Researcher: The target is a thiamine-binding protein domain-containing protein from Actinomycetota: MVGTMVLSAPQPKVRELCVLLRFLLKHKAGTMLHVEFTIEPFIEGSPGAHVTVAVAAVERFGLKVEFGPFGSSFSVTKEQLPEVIAELMRAAYGNGATYVSVDVGIE

The starting design is a 79-residue minibinder: QSYRERLLKLYKMAMDFMKKVAEKNGISEDSELVIKYKKEVADLFKKNIKEGVDVEETRLQTVDIIKEFRREIRRLKRQ

Predicted starting complex, target first:
């Protein structure tokens, strides 16, 4: 017979560990930023290389880019943001972008 | 496609986009915020049709309104 421990209520040490774990998980997650961006020129019907390469550059960081006809967006931590934006700009302007806008705010 | 048809398509895309943005953020389509910004877009399109503003310029002006819409949503979520 497998020994079974009866748990009625968390012991003081278990509750302290749960509080600490929740704090560490929340702290580790970091602050999320919402990023919106546009890349010109706009090509009706399909995006050009300046857009597709830039989106791929963002997605290589493991980020999901949501496409839209009035802009694209993704969520990112404060820690990753500068490097992601640098690569987005390199990809866009390296592939024919003439204008890039970026708008960032805390989620 | 004619000028009018292209603007109507763009308008429907803008309304659908704002709907999706609101839904993603848990905001009702019937909220004062969504109603206000849908009206701003509608007013823009009415004005631009009357003045003959080209479709791409209207799209860029719509992008600006939608940026403000998203900014207001983020402001509400911080409260």

Where do they meet?

Modeller: None of these binders has been made or tested; all structures and binding effects are predictions. Binder helices 1 and 3 surround Phe70, on a target loop, with Leu10, Met13, Ala14, Phe17, Arg59, Thr62, Val63 and Ile66. Helix 3 also reaches the target's loop residue Phe42 and its strands, where binder Arg70 and Arg74 pair with target Glu36.

Researcher: Is the effect of Lys19→Arg with Glu56→Gln on affinity positive, negative, or null?

Modeller: Positive, as predicted, making this variant the current lead. Binder position 19, in helix 1, has no lasting target contact either way, while position 56, in helix 3, still rests against target Phe42. Removing a negative charge near target Glu44 may help, but neither mutation can be credited alone.

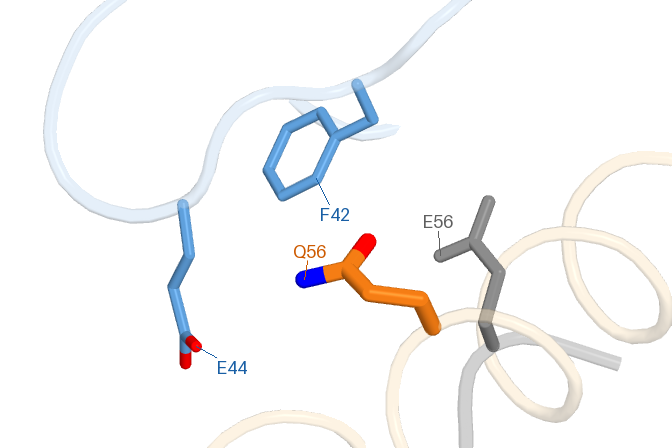
Binder Glu56→Gln beside target Phe42 and Glu44, with the old side chain gray, the new one orange and target residues blue. Each close-up shows one of several predicted models, with close polar atoms joined by dashes; the text goes by what most predictions agree on, which may be fewer bonds.

Researcher: Does Arg6→Leu give better affinity than the current lead has?

Modeller: No, predicted affinity is about equal, so Arg6 stays. This helix 1 arginine forms a salt bridge with target Glu44, whereas leucine makes no steady contact. Binder Met13 picks up target Glu44, and binder Gln56 leaves target Phe42. The bridge seems dispensable.

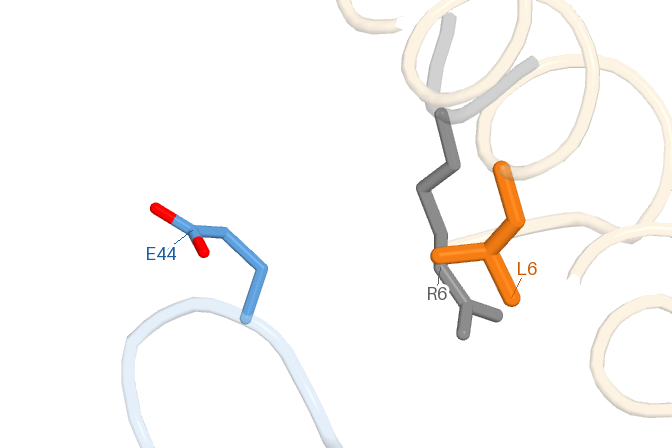
Binder Arg6→Leu with target Glu44.

Researcher: Might the variant with Arg70→Ile and Arg74→Ser bind more poorly?

Modeller: Yes, far poorer binding is expected. In the current lead, both helix 3 arginines form salt bridges with target Glu36, and Arg74 also reaches target Asp103. The variant cannot be placed reliably, plausibly because neither replacement complements that acidic patch.

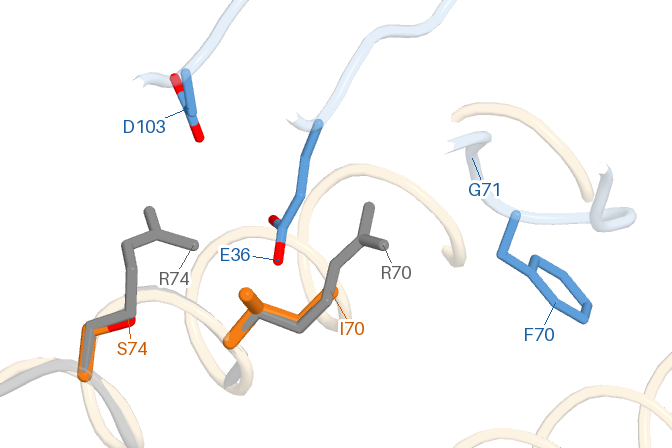
Binder Arg70→Ile and Arg74→Ser, overlaid on the earlier pose, with target Glu36 and Asp103.

Researcher: Does binding rise after Lys67→Thr?

Modeller: No, it is predicted to fall. Lys67, in binder helix 3, hydrogen-bonds to Ser101 on a target strand. Threonine is probably too short to reach it, though the variant's placement is uncertain.

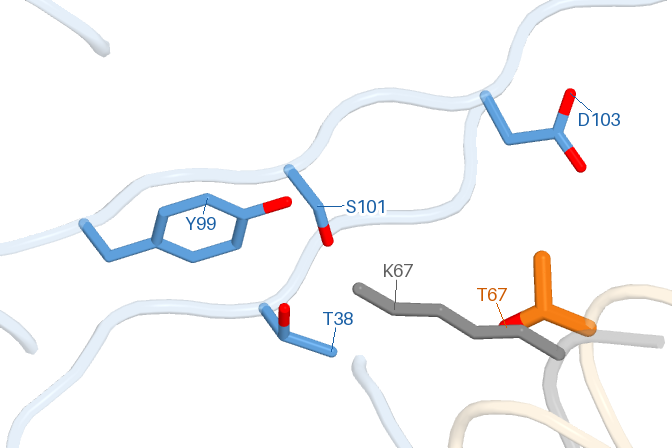
Binder Lys67→Thr with target Thr38, Tyr99, Ser101 and Asp103.

Researcher: What effect do Ala14→Leu and Lys24→Val have on affinity?

Modeller: A strongly negative one is predicted, with no dependable binding geometry. In binder helix 1, Ala14 lies against target Phe70 and Lys24 pairs with target Glu66. Leucine may crowd the ring, and valine cannot form the salt bridge; either could be responsible.

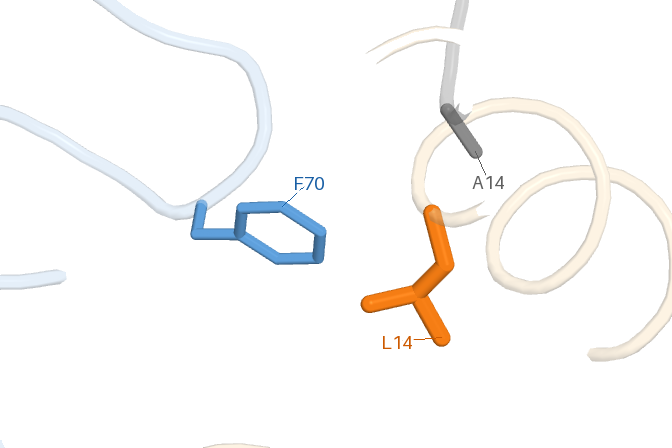
Binder Ala14→Leu with target Phe70.

Researcher: Do Arg6→Met and Arg59→Ala improve on the current lead's affinity?

Modeller: No, computed affinity is far poorer, and the complex is uncertain. Binder Arg6 pairs with target Glu44, while binder Arg59 pairs with target Glu40 and leans on target Phe42. Since leucine is tolerated at position 6, lost bulk at 59 is the likelier cause, although this pair cannot establish that.

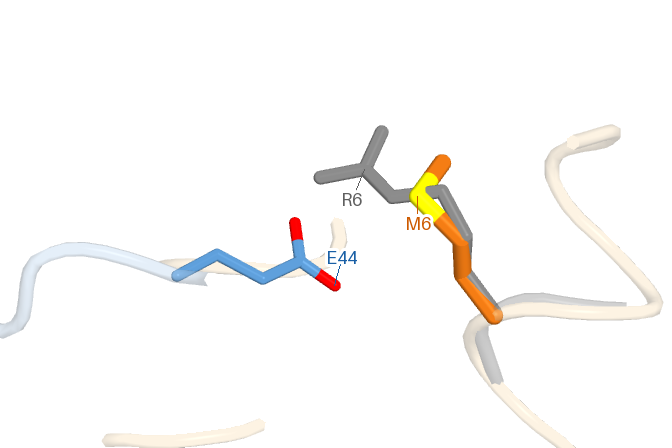
Binder Arg6→Met, overlaid on the earlier pose, with target Glu44.

Researcher: Might Met13→Tyr with Ala14→Gly weaken binding?

Modeller: Yes, much weaker binding is expected, without a clear docking position. Binder Met13 covers target Pro69 and Phe70, and binder Ala14 touches the same phenyl ring. Tyrosine may be too bulky there, while glycine removes a contacting methyl group and could loosen helix 1.

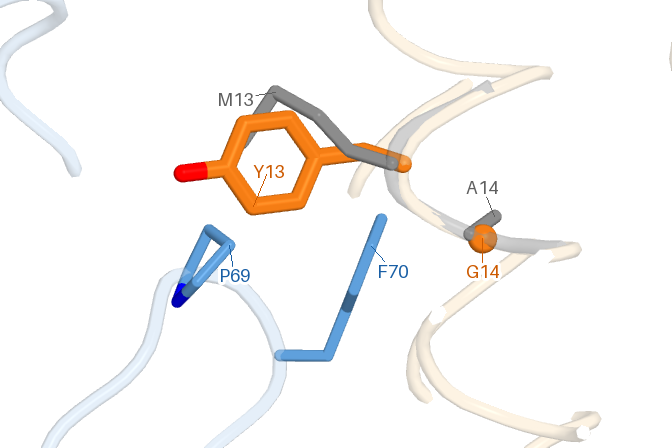
Binder Met13→Tyr and Ala14→Gly with target Pro69 and Phe70.

Researcher: Tell me whether binding rises after Gln56→His.

Modeller: No, it stays about flat in the prediction, so Gln56 remains. The glutamine rests against target Phe42, whereas histidine only grazes target Glu40 and Phe42. Close packing here appears unnecessary.

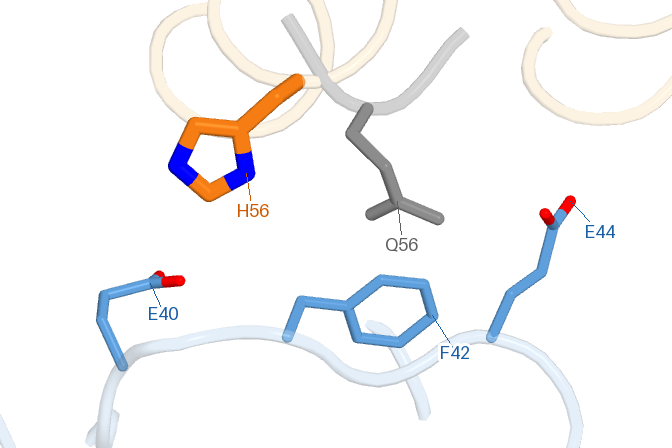
Binder Gln56→His with target Glu40, Phe42 and Glu44.

Researcher: Is Met13→Gln positive, negative, or null for affinity?

Modeller: Roughly null, as modelled, and Met13 is kept. Methionine contacts target Pro69 and Phe70; glutamine retains only the latter. Its similar length and flexibility may let it stand in despite being polar.

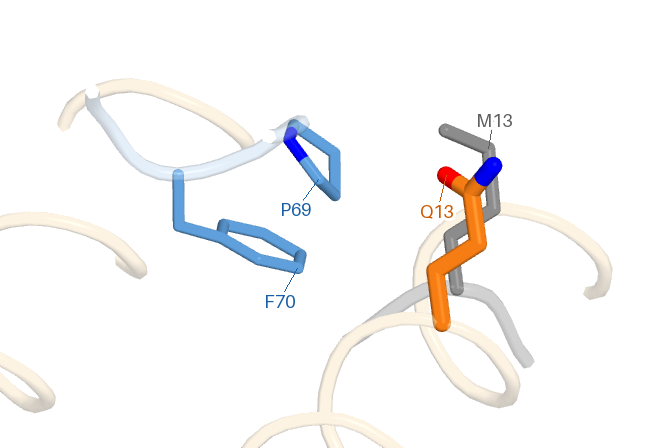
Binder Met13→Gln with target Pro69 and Phe70.

Researcher: Does Arg70→Met give better affinity than the current lead has?

Modeller: No, far poorer affinity is predicted, with no trustworthy arrangement of the chains. Binder Arg70 both lies along target Glu36 and pairs with its charge. Methionine offers length without charge, so this single mutation suggests that the salt bridge matters.

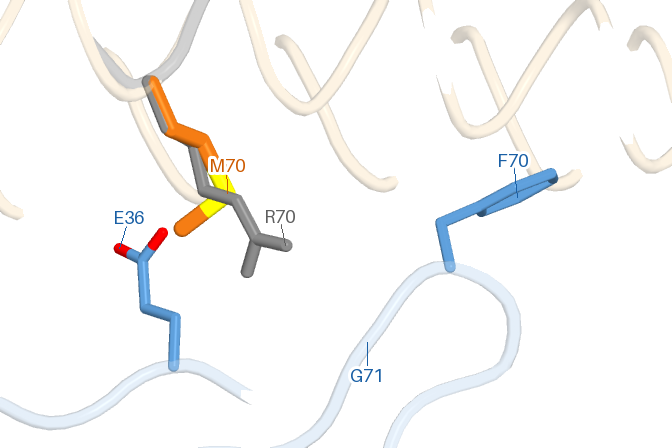
Binder Arg70→Met, overlaid on the earlier pose, with target Glu36, Phe70 and Gly71.

Researcher: Might the Leu60→Ala variant bind more poorly?

Modeller: No; it is expected to bind far better, and becomes the current lead. In binder helix 3, Leu60 presses against target Glu40, whereas alanine meets target Phe42. Binder Val63 gains contacts with target Thr38 and Phe42, and binder Gln56 with target Glu44. Trimming a greasy side chain beside a carboxylate may let the helix settle more snugly.

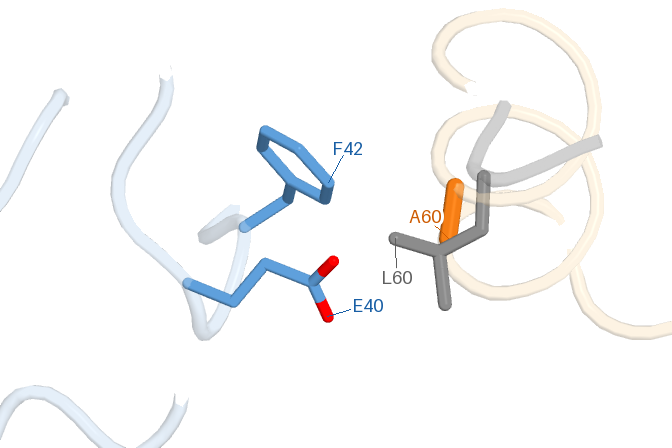
Binder Leu60→Ala with target Glu40 and Phe42.

Researcher: Does binding rise after Val63→Glu and Lys67→Asp?

Modeller: No, predicted binding falls steeply, and the binder's position becomes unclear. Its Val63 touches target Thr38, Phe42 and Phe70, and its Lys67 contacts target Thr38 and Ser101. Together, the mutations probably bury one negative charge and bring another toward already acidic strands.

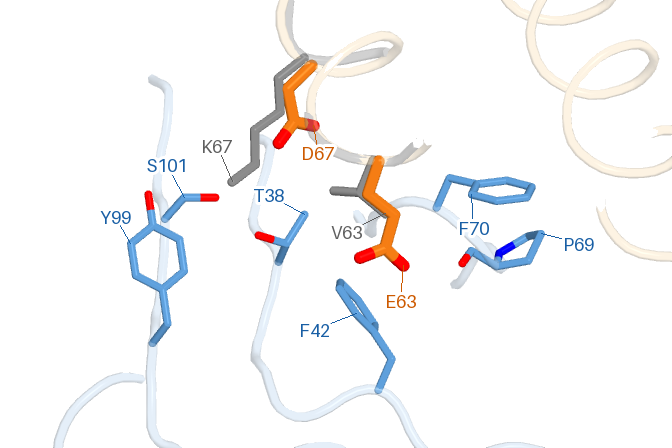
Binder Val63→Glu and Lys67→Asp, overlaid on the earlier pose, with target Thr38, Phe42, Phe70 and Ser101.

Researcher: What is the effect of Ala14→Tyr with Phe17→Val?

Modeller: Strongly negative for predicted affinity, leaving no reliable complex. Binder Ala14 and Phe17 both flank target Phe70, with Phe17 also against target Pro69. Tyrosine may overfill the small space while valine leaves a gap, but their effects cannot be separated.

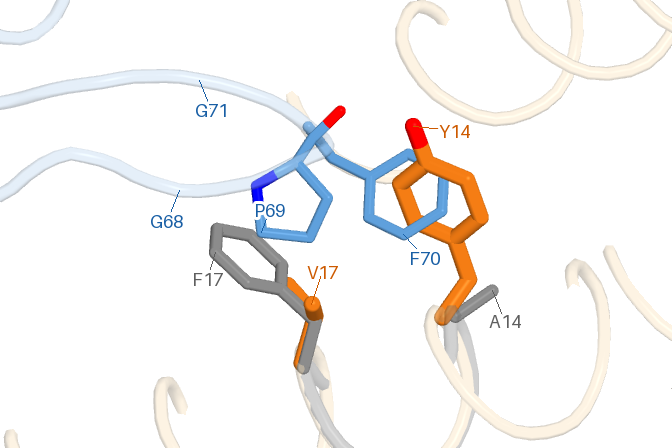
Binder Ala14→Tyr and Phe17→Val, overlaid on the earlier pose, with target Pro69 and Phe70.

Researcher: Does Arg59→Leu improve on the current lead's affinity?

Modeller: No, computed affinity is about equal, so it is not adopted. Leucine keeps arginine's packing against target Phe42 and Phe70 but loses its hydrogen bond to the target's Pro69 backbone. Binder Gln56 trades contact with target Glu44 for a hydrogen bond to the target's Phe42 backbone. Positive charge seems optional at 59.

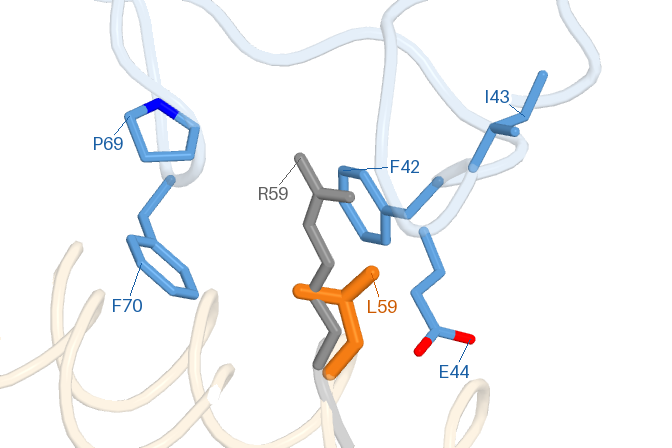
Binder Arg59→Leu with target Phe42, Pro69 and Phe70.

Researcher: Might Arg59→His weaken binding?

Modeller: No; far better binding is predicted, and this becomes the current lead. Like arginine, histidine contacts both target phenylalanines and hydrogen-bonds to the target's Pro69 backbone. Around target Phe42, binder Leu10 gains packing and binder Gln56 a backbone hydrogen bond, while binder Ala60 and Val63 lose contact. Binder Val55 replaces Gln56 against target Glu44. The compact ring may allow a better fit while preserving the bond that leucine cannot make.

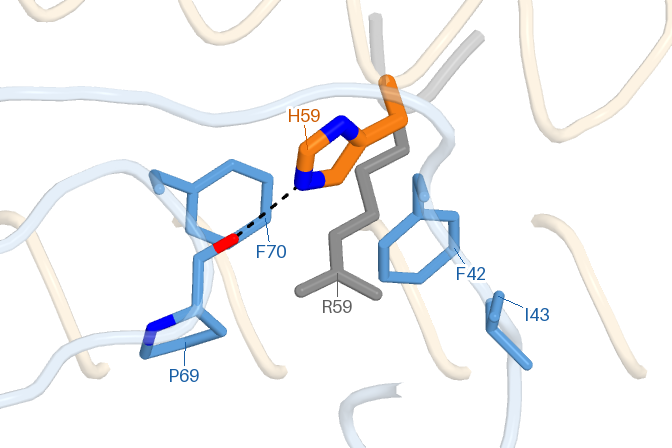
Binder Arg59→His with target Phe42, Pro69 and Phe70.

Researcher: Tell me whether binding rises after Val63→Phe.

Modeller: No, it is predicted to fall sharply. Phenylalanine keeps valine's contacts with target Thr38 and Phe70 and adds target Phe42; binder Gln56 and Arg74 also gain contacts. However, binder Leu10, Met13 and Phe17 lose target Phe42, Phe70 and Gly68, respectively. The larger ring may wedge the target away from helix 1.

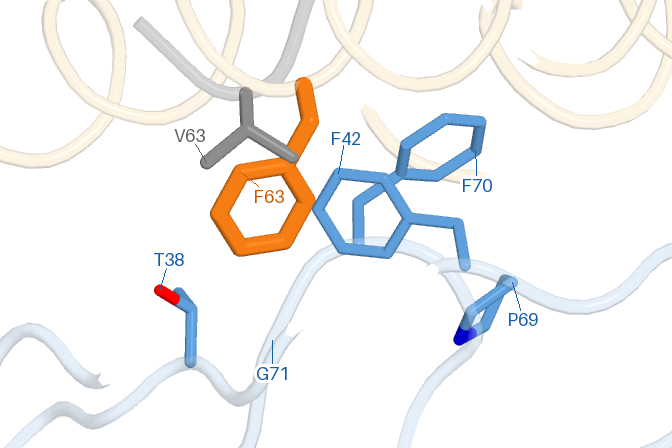
Binder Val63→Phe with target Thr38, Phe42 and Phe70.

Researcher: Is Arg6→Phe with Ala14→Gln positive, negative, or null for affinity?

Modeller: Strongly negative in the prediction, with no settled placement. Phenylalanine cannot reproduce binder Arg6's salt bridge to target Glu44, and glutamine may not fit where alanine meets target Phe70. The earlier tolerance at position 6 points toward 14, although Ala14 is never mutated alone.

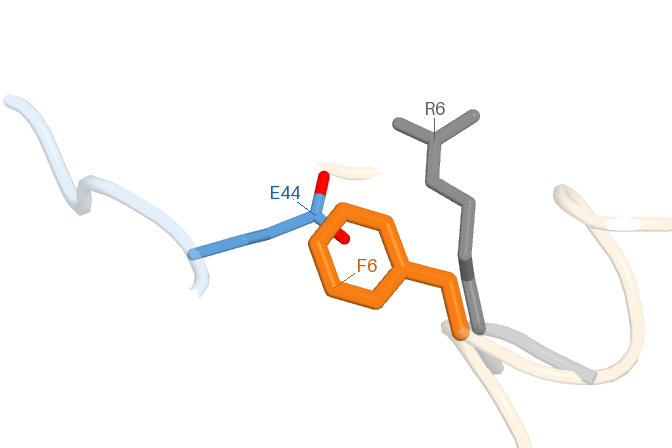
Binder Arg6→Phe, overlaid on the earlier pose, with target Glu44.

Researcher: Does Leu10→Arg give better affinity than the current lead has?

Modeller: No, modelled affinity is far poorer. Leu10, in binder helix 1, nestles against target Phe42 and Phe70, whereas arginine merely brushes target Glu44, Gly45 and Phe70. Binder Ala60 and Val63 regain target Phe42, but binder Phe17 loses target Gly68 and binder Val55 loses target Glu44. A long, charged side chain apparently cannot replace that hydrophobic packing.

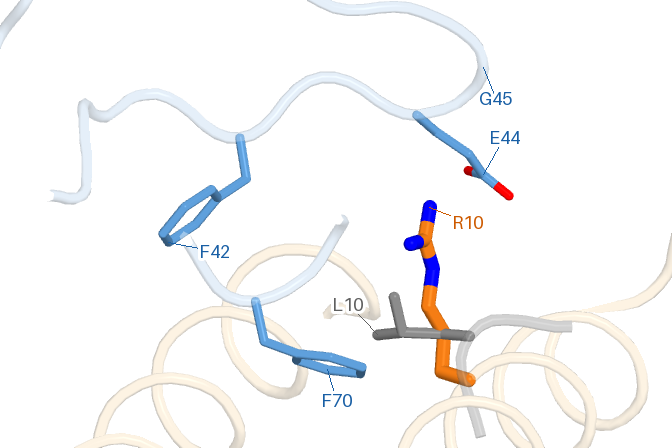
Binder Leu10→Arg with target Phe42, Glu44, Gly45 and Phe70.

Researcher: Which design is best overall?

Modeller: The one carrying Lys19→Arg, Glu56→Gln, Arg59→His and Leu60→Ala, predicted to bind far better than the start: QSYRERLLKLYKMAMDFMRKVAEKNGISEDSELVIKYKKEVADLFKKNIKEGVDVQETHAQTVDIIKEFRREIRRLKRQ

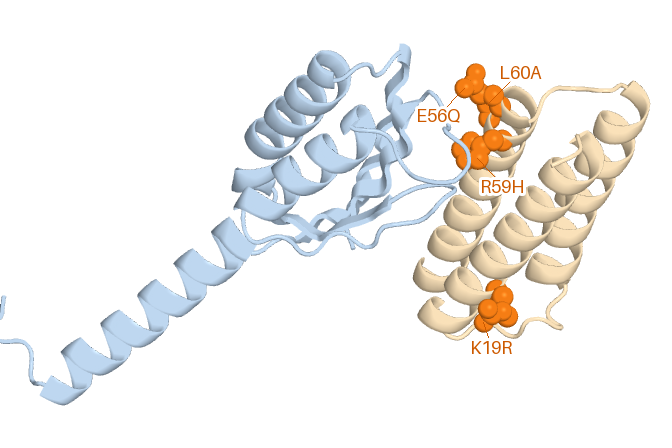
The final complex, with the target pale blue, the binder pale orange and side chains that differ from the start as orange spheres.

Researcher: What does this target want from a binder?

Modeller: The predictions favor a snug, largely hydrophobic cradle for target Phe70 and Phe42. On the binder, that means leucine at 10, valine at 63, a small alanine at 60, and histidine at 59 for both packing and a backbone hydrogen bond. Binder Ala14 and Phe17 also look worth keeping, though that evidence comes from paired mutations.

Along the target's strands, they favor long, positive side chains: binder Arg70 against target Glu36, binder Lys67 reaching target Ser101, and possibly binder Arg74. Binder positions 6, 13 and 56 tolerate some change. The predictions argue against arginine at 10, an aromatic ring at 63, shortening 67, removing the charge at 70 and, less certainly, enlarging 14 or placing acids at 63 and 67.